# Minibinder variants against RelA

The target is the bifunctional (p)ppGpp synthase/hydrolase RelA from Gammaproteobacteria.

Target sequence: MNSLEQRAKAFATQVHQNANQLRKYTNAPYIVHPAAVAELVRSVPHSPEMIAAAWLHDTVEDTQVTLDDIAQRFGTVVCRLCRNAD

Starting binder: SKFAKKIKKLFKKLEKGKDPKKAFVKFGKKEAEEMEGKPPEDMSEKEALNFLAEQMAKENPKFLEKFIKLLMKYAQ

Structure prediction before any mutation:
């Protein structure tokens, strides 16, 4: 596991855990599995940023994390990969 | 290039929200047959996706990025 992936995994784990407590009170299900998405990306030609994006891609939708937070912590490439396709 | 035009058309079709995995597999098998003569029945889904991803990366790294984004959005 590379350094970028380790940071992305740790951050995604923390922010989803925090949001999961709030989701328990709102009864909102968490149905996305970032580890499984990371393994899908790993099975094709990829960059380290793509793996990091796999861990992070639902944080903007499922937590209070913003795309600006992603860009600041992980760079503009990871941020671009997490942004919804136009 | 001719391949780039085919890829752009495929991406436009897939932006309509259908599951992209089956479409990518079908496209990858077709391109492998056209480029390398490999019969589509001899390719697994994993092999077809990997072939397509390699060709996209060679053509334009942005194509690989879009391929990954679509798979992430509709995976699971």
């Amino acid at each position: 596991m590379n350094s970028l992936e380790q940071r992305a995994k740790a951050f995604a784990t923390q922010v989803h855990q925090n949001a999961n407590q709030l989701r328990k009170y709102t009864n909102a299900p968490y149905i996305v599995h970032p580890a499984a998405v990371a393994e899908l990306v790993r099975s094709v030609p990829h960059s380290p940023e793509m793996i990091a994006a796999a861990w992070l891609h639902d944080t903007v939708e499922d937590t209070q994390v913003t795309l600006d937070d992603i860009a600041q912590r992980f760079g503009t490439v990871v941020c671009r990969l997490c942004r919804n396709a136009d | 290039s001719k391949f780039a035009k085919k890829i752009k058309k495929l991406f436009k079709k897939l932006e309509k929200g259908k599951d992209p995995k089956k479409a990518f597999v079908k496209f990858g098998k077709k391109e492998a047959e056209e480029m390398e003569g490999k019969p589509p029945e001899d390719m697994s889904e994993k092999e077809a996706l990997n072939f397509l991803a390699e060709q996209m990366a060679k053509e334009n790294p942005k194509f690989l990025e879009k391929f990954i984004k679509l798979l992430m959005k509709y995976a699971q």

All structures and changes in binding described here are computed predictions, not laboratory measurements.

1. M72→I, in binder helix 4, is predicted to improve binding. Methionine lies against target V37, A53, A54 and H57, and isoleucine keeps these contacts while adding V41. Its branched, less flexible side chain probably fits this largely nonpolar pocket more snugly. The variant becomes the baseline, the design on which further swaps are made and judged.

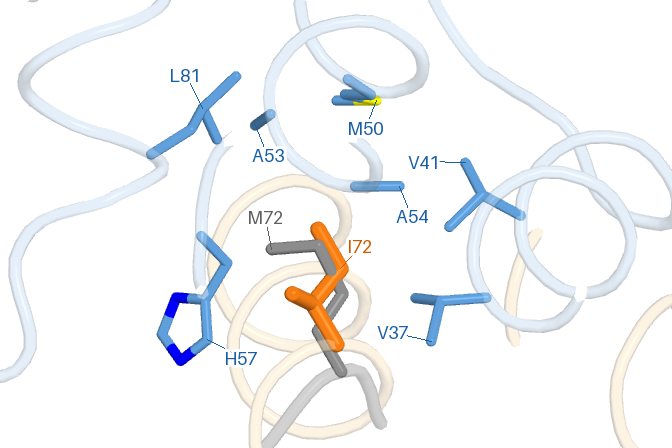
M72→I, with the old side chain gray, the new one orange and target residues, including V37, V41, A53, A54 and H57, blue. Each close-up shows one of several predicted models, with close polar atoms joined by dashes; the text counts only contacts that most of the models share.

2. L64→H, in helix 4, leaves predicted binding about the same. Like leucine, histidine rests on target P45 and M50, and it adds a hydrogen bond to the P45 backbone. Elsewhere, binder Q76 gains contact with target H33. The new bond may only repay the cost of partly burying a polar ring. The baseline keeps L64.

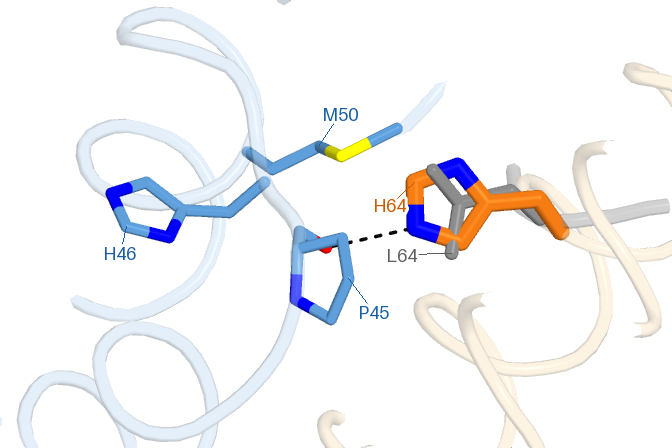
L64→H beside target P45, H46 and M50.

3. Q76→N, at the binder's C-terminus, is neutral in silico and is not kept. Glutamine forms a hydrogen bond with target D58, whereas the shorter asparagine only grazes target V32. That bond appears to contribute little, as is common at a flexible chain end.

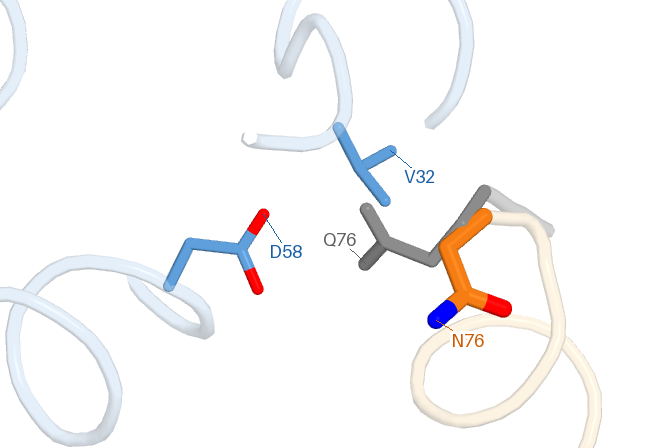
Q76→N with target V32 and D58.

4. L49→M in helix 3, with I68→V and A75→D in helix 4, is expected to hurt badly and is dropped. In the baseline, binder I68 sits against target V41 and M50, while L49 brushes target V44 and A75 brushes target V37 and L40. The variant cannot be placed reliably on the target. A charged aspartate beside nonpolar residues is a plausible cause, though it is not tested alone.

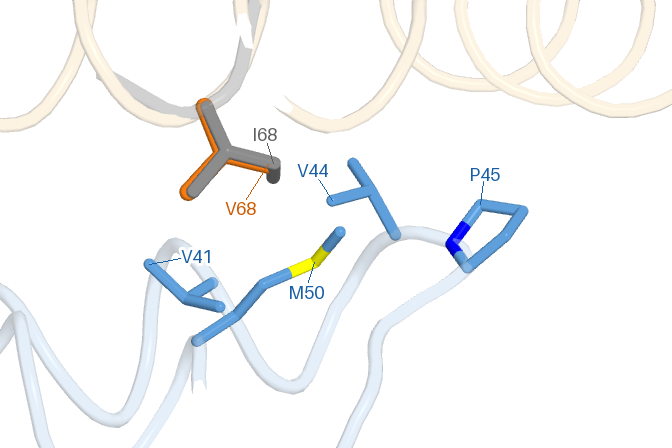
I68→V among target V41, V44, P45 and M50.

5. The calculation strongly disfavors L71→W, in helix 4, paired with Q76→N. In the baseline, L71 leans on target L40 and Q76 bonds to target D58, but the variant yields no dependable complex. Since Q76→N alone is neutral, the bulky tryptophan is the likelier problem. Neither swap is kept.

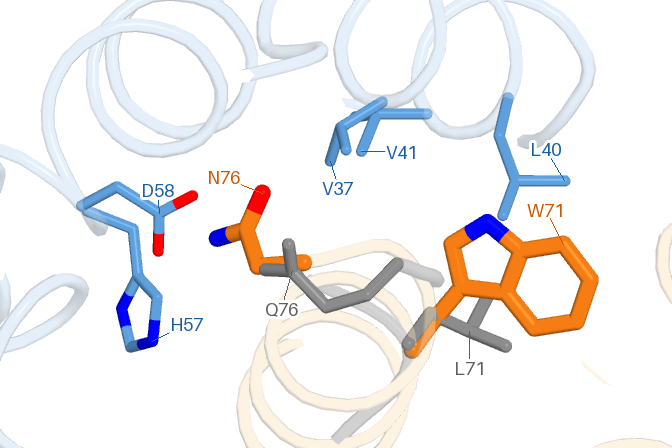
L71→W and Q76→N laid onto the baseline pose, with target V37, L40, V41, H57 and D58.

6. M43→L in a binder loop, with L49→I and N50→D in helix 3, underperforms by a wide margin in silico. Binder M43 has no stable contact, and L49 and N50 only skim the target's S43–P45 stretch. The variant's binding mode is uncertain, and such light contacts do not explain so large a loss. The baseline stands.

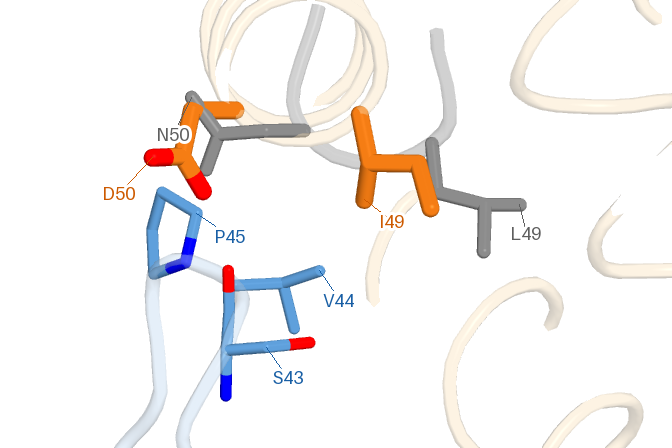
N50→D and L49→I near target S43, V44 and P45.

7. E54→G in helix 3 and L71→Y in helix 4 are together predicted to impair binding severely, and are discarded. The original residues meet target P45 and L40, respectively, and no credible arrangement emerges after the swaps. Glycine may loosen the helix, and tyrosine may be too large for position 71, but the effects cannot be separated.

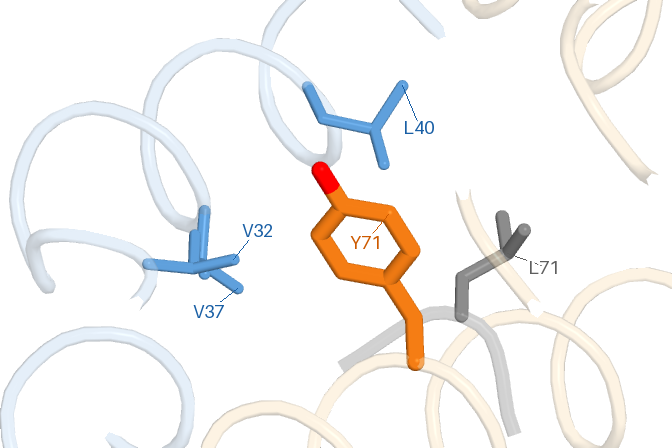
L71→Y with target V32, V37 and L40.

8. E65→N, K69→P and A75→M, all in helix 4, are heavily disfavored by the calculation. In the baseline, E65 forms a salt bridge with target R80, K69 bonds to the backbone of target R80 and R83, and both touch target L81. The variant has no well-defined placement. Asparagine removes the charge, proline tends to break helices, and methionine adds bulk near target V37 and L40, so any of them could contribute. None is carried forward.

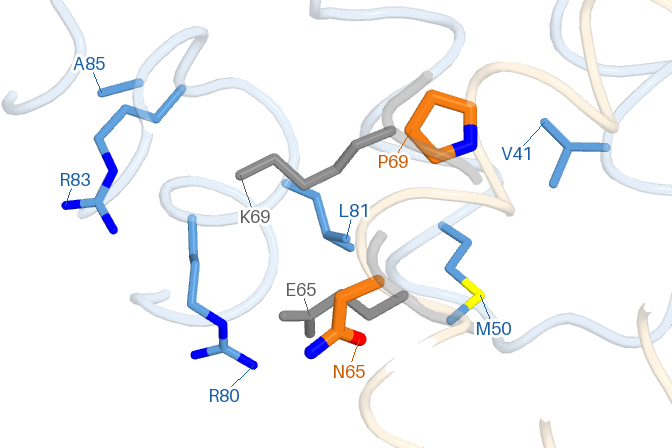
E65→N and K69→P laid onto the baseline pose, near target R80, L81, R83 and A85.

9. Combining N50→L in helix 3 with I72→A in helix 4 is expected to hurt greatly. Binder N50 makes only glancing contacts, but I72 fills the pocket lined by target V37, V41, A53, A54 and H57. Alanine would probably leave that pocket largely empty, although there is no trustworthy complex to inspect and N50→L may share the blame. The baseline is unchanged.

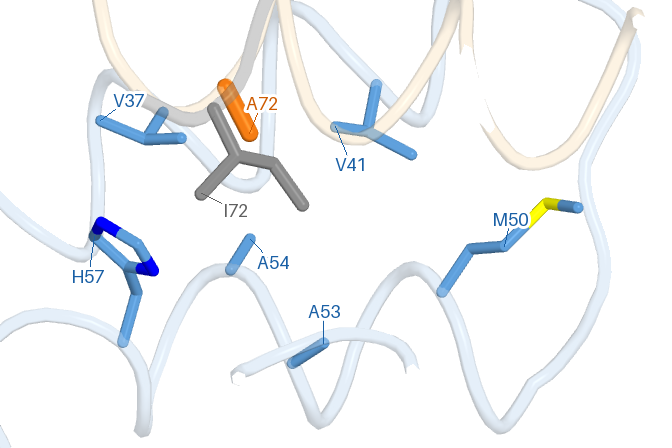
I72→A laid onto the baseline pose, facing target V37, V41, A53, A54 and H57.

10. E15→M in helix 1, with L71→I and A75→G in helix 4, makes little computed difference and is not adopted. Binder position 15 trades a faint contact with target D86 for packing against A85. Isoleucine preserves the contact with target L40, while glycine still grazes target V37 but no longer L40. Position 71 seems to accept another aliphatic residue of the same size.

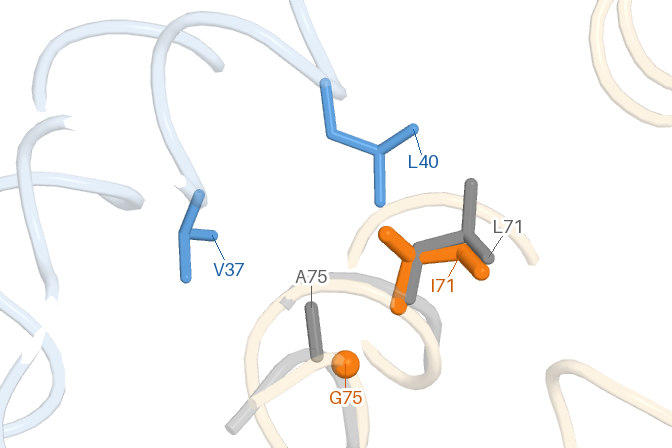
L71→I and A75→G beside target V37 and L40.

11. F67→Y, in helix 4, sharply underperforms in silico. Phenylalanine rests against target V44, and the single added hydroxyl leaves the binder without a reliable docking position. The hydroxyl may land in tight, nonpolar surroundings with no hydrogen-bond partner. F67 stays.

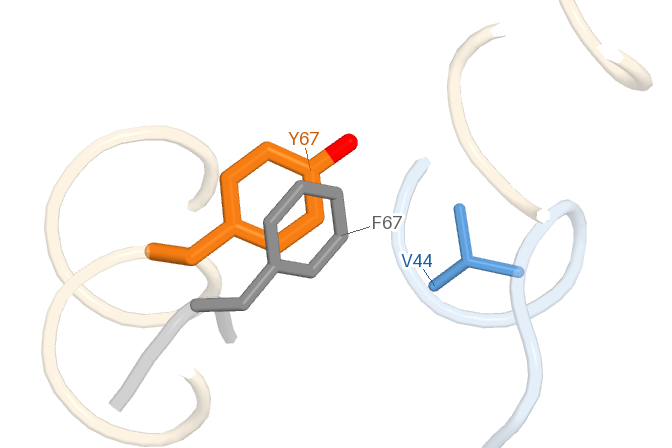
F67→Y next to target V44.

12. L49→S with N50→D, both in helix 3, is predicted to impair binding greatly and is set aside. The original residues lightly touch the target around V44, and the new contacts cannot be established. N50→D also appears in variant 6, which suggests that a negative charge is unwelcome here, but both variants change binder L49 too.

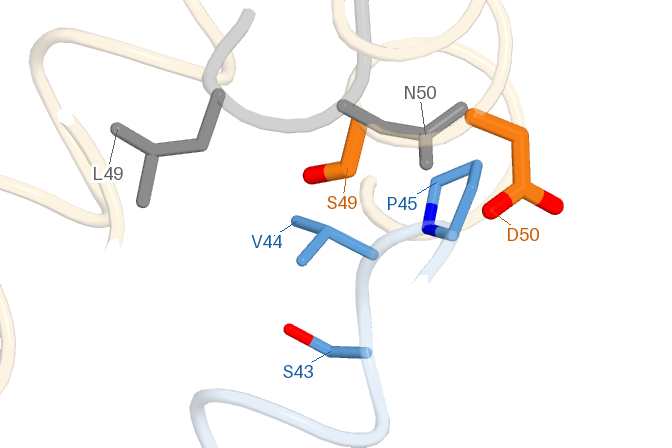
N50→D and L49→S near target S43, V44 and P45.

13. On its own, I68→V in helix 4 roughly matches the baseline in silico. Valine is one carbon smaller yet still reaches target V41 and M50. The loss in variant 4 therefore probably comes from its other swaps or from the combination. The baseline retains I68.

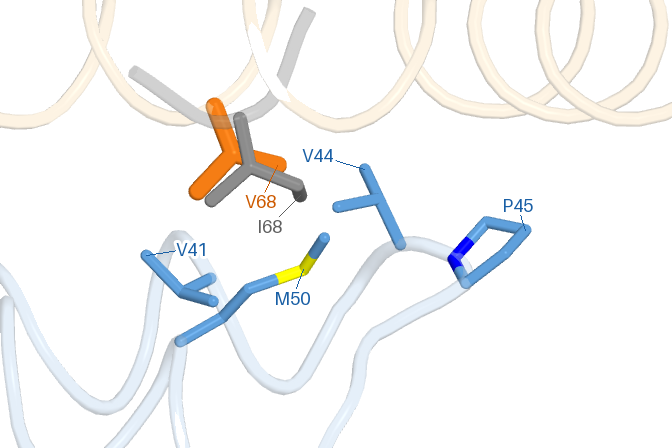
I68→V with target V41, V44, P45 and M50.

14. L64→F, in helix 4, is strongly disfavored by the calculation and is not kept. Leucine fits against target P45 and M50, whereas the phenylalanine variant finds no convincing fit on the target. Because histidine is tolerated here, the trouble is probably the larger size of this ring.

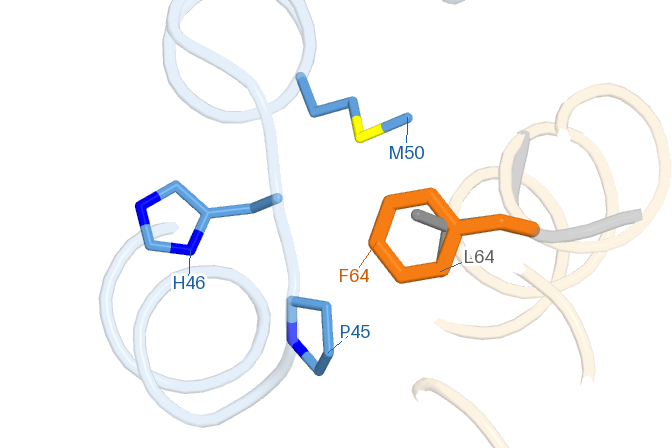
L64→F laid onto the baseline pose, beside target P45, H46 and M50.

15. A23→T in helix 2, E54→Q in helix 3 and L64→H in helix 4 together outperform the baseline in silico. Position 23 has no lasting target contact before or after, and Q54 lies on target P45 as glutamate does. H64 keeps the contacts with target P45 and M50 and again bonds to the P45 backbone. Binder N50, though unchanged, now forms a hydrogen bond with the backbone of target S43 and presses against V44. L64→H alone is neutral, so the gain seems to need at least one of its companions, perhaps through closer seating of helix 3. All three swaps enter the baseline.

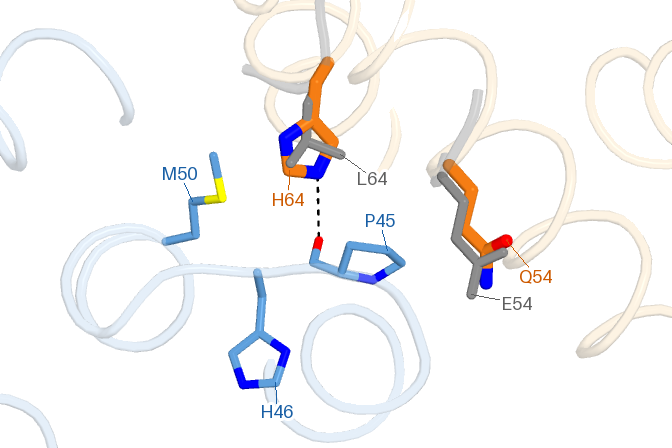
L64→H and E54→Q around target P45, H46 and M50.

16. Q76→N, at the C-terminus of the updated baseline, is expected neither to help nor to hurt. Glutamine here lies against target H33, which asparagine hardly reaches. As in variant 3, the terminal contact seems dispensable. Q76 remains.

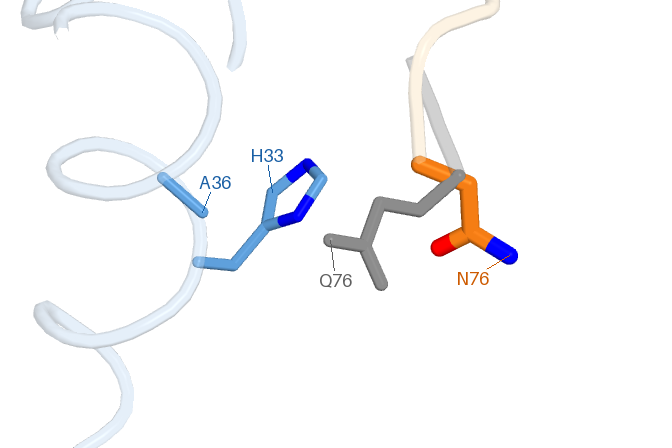
Q76→N near target H33 and A36.

17. A53→G in binder helix 3, with K66→R in helix 4, is favored by the calculation. Alanine contacts target V44 and P45, while glycine only brushes P45. Neither residue at position 66 holds a target contact, but binder F67 regains its packing against target V44. Removing the methyl group may let the helices settle differently against the target loop, although an indirect effect of arginine cannot be excluded. Both swaps join the baseline.

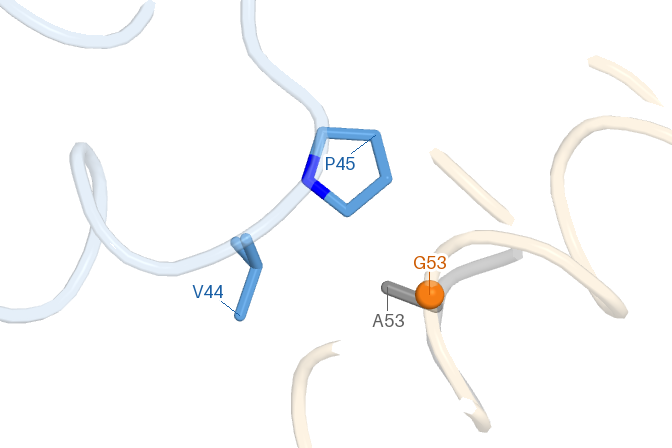
Binder A53→G beside target V44 and P45.

18. K69→Y, in helix 4, is predicted to impair binding. Lysine donates a hydrogen bond to the backbone of target R80 and runs along L81 and A85. Tyrosine instead lies against target R83 and N84, which apparently does not make up for the lost bond and packing. K69 is retained.

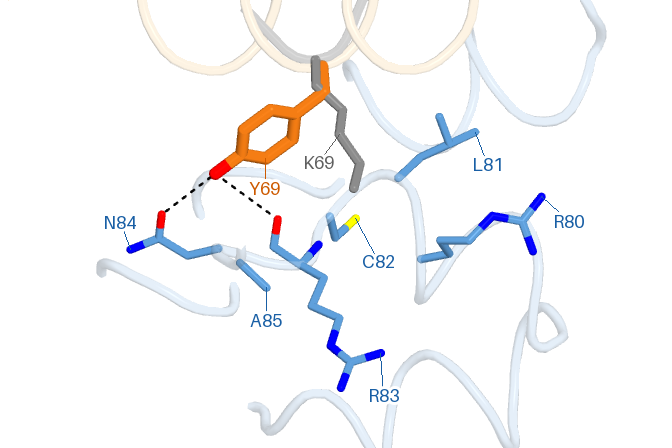
K69→Y with target residues R80 through A85.

19. G53→K in helix 3, with A75→P in helix 4, greatly underperforms in silico. Lysine makes fuller contact with target P45 than glycine does, while proline gives up alanine's light contacts with target H33, V37 and L40. The interface also shifts: binder K21 bonds to target S43, and binder K21 and L49 meet target V44. Meanwhile, binder N50 loses its bond to target S43, Q54 leaves target P45, and I72 leaves target V41. Crowding by lysine or distortion of the helix by proline could be responsible. Neither swap is kept.

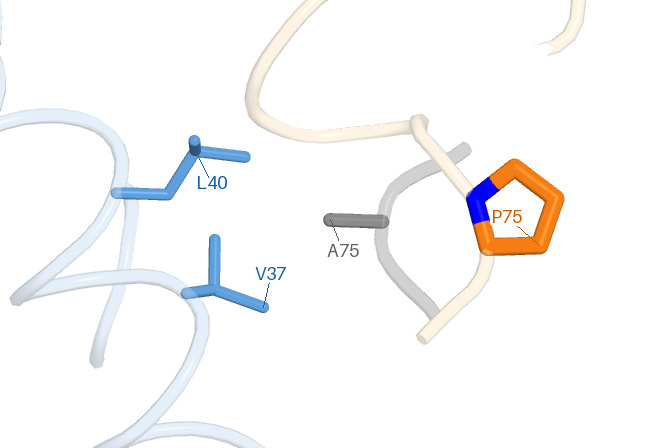
A75→P near target V37 and L40.

The best design overall is variant 17, which carries A23→T, A53→G, E54→Q, L64→H, K66→R and M72→I. It far outperforms the starting binder in silico, and its interface is predicted with confidence.

Final sequence: SKFAKKIKKLFKKLEKGKDPKKTFVKFGKKEAEEMEGKPPEDMSEKEALNFLGQQMAKENPKFHERFIKLLIKYAQ

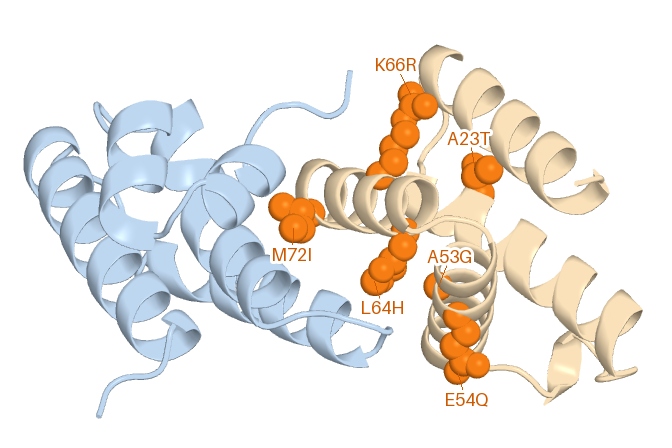
The final complex, with the target pale blue, the binder pale orange and the side chains that differ from the start as orange spheres.

The predictions favor a binder whose helix 4 presents closely sized nonpolar side chains to the target's helices. Isoleucine is preferred at binder position 72, in the pocket of target V37, V41, A53, A54 and H57, and is the only gain traced to a single swap. Around it, the models support leucine or isoleucine at 71 against target L40, isoleucine or valine at 68 against target M50, and phenylalanine at 67 against target V44.

Polar residues border this core, several of them bonding to the target's backbone: binder N50 to target S43, H64 to target P45, and K69 to target R80. Binder E65 adds a salt bridge to that same arginine. H64 and Q54, both on target P45, are favored as a set with binder T23, and glycine at binder position 53 is favored together with R66. Position 76 accepts glutamine or asparagine about equally.

The calculation argues most directly against phenylalanine at binder position 64 and tyrosine at 67 or 69. On the less certain evidence of combined swaps, it also disfavors large aromatics at 71, alanine at 72, lysine at 53, replacing L49 or N50, aspartate or methionine at 75, and proline in helix 4.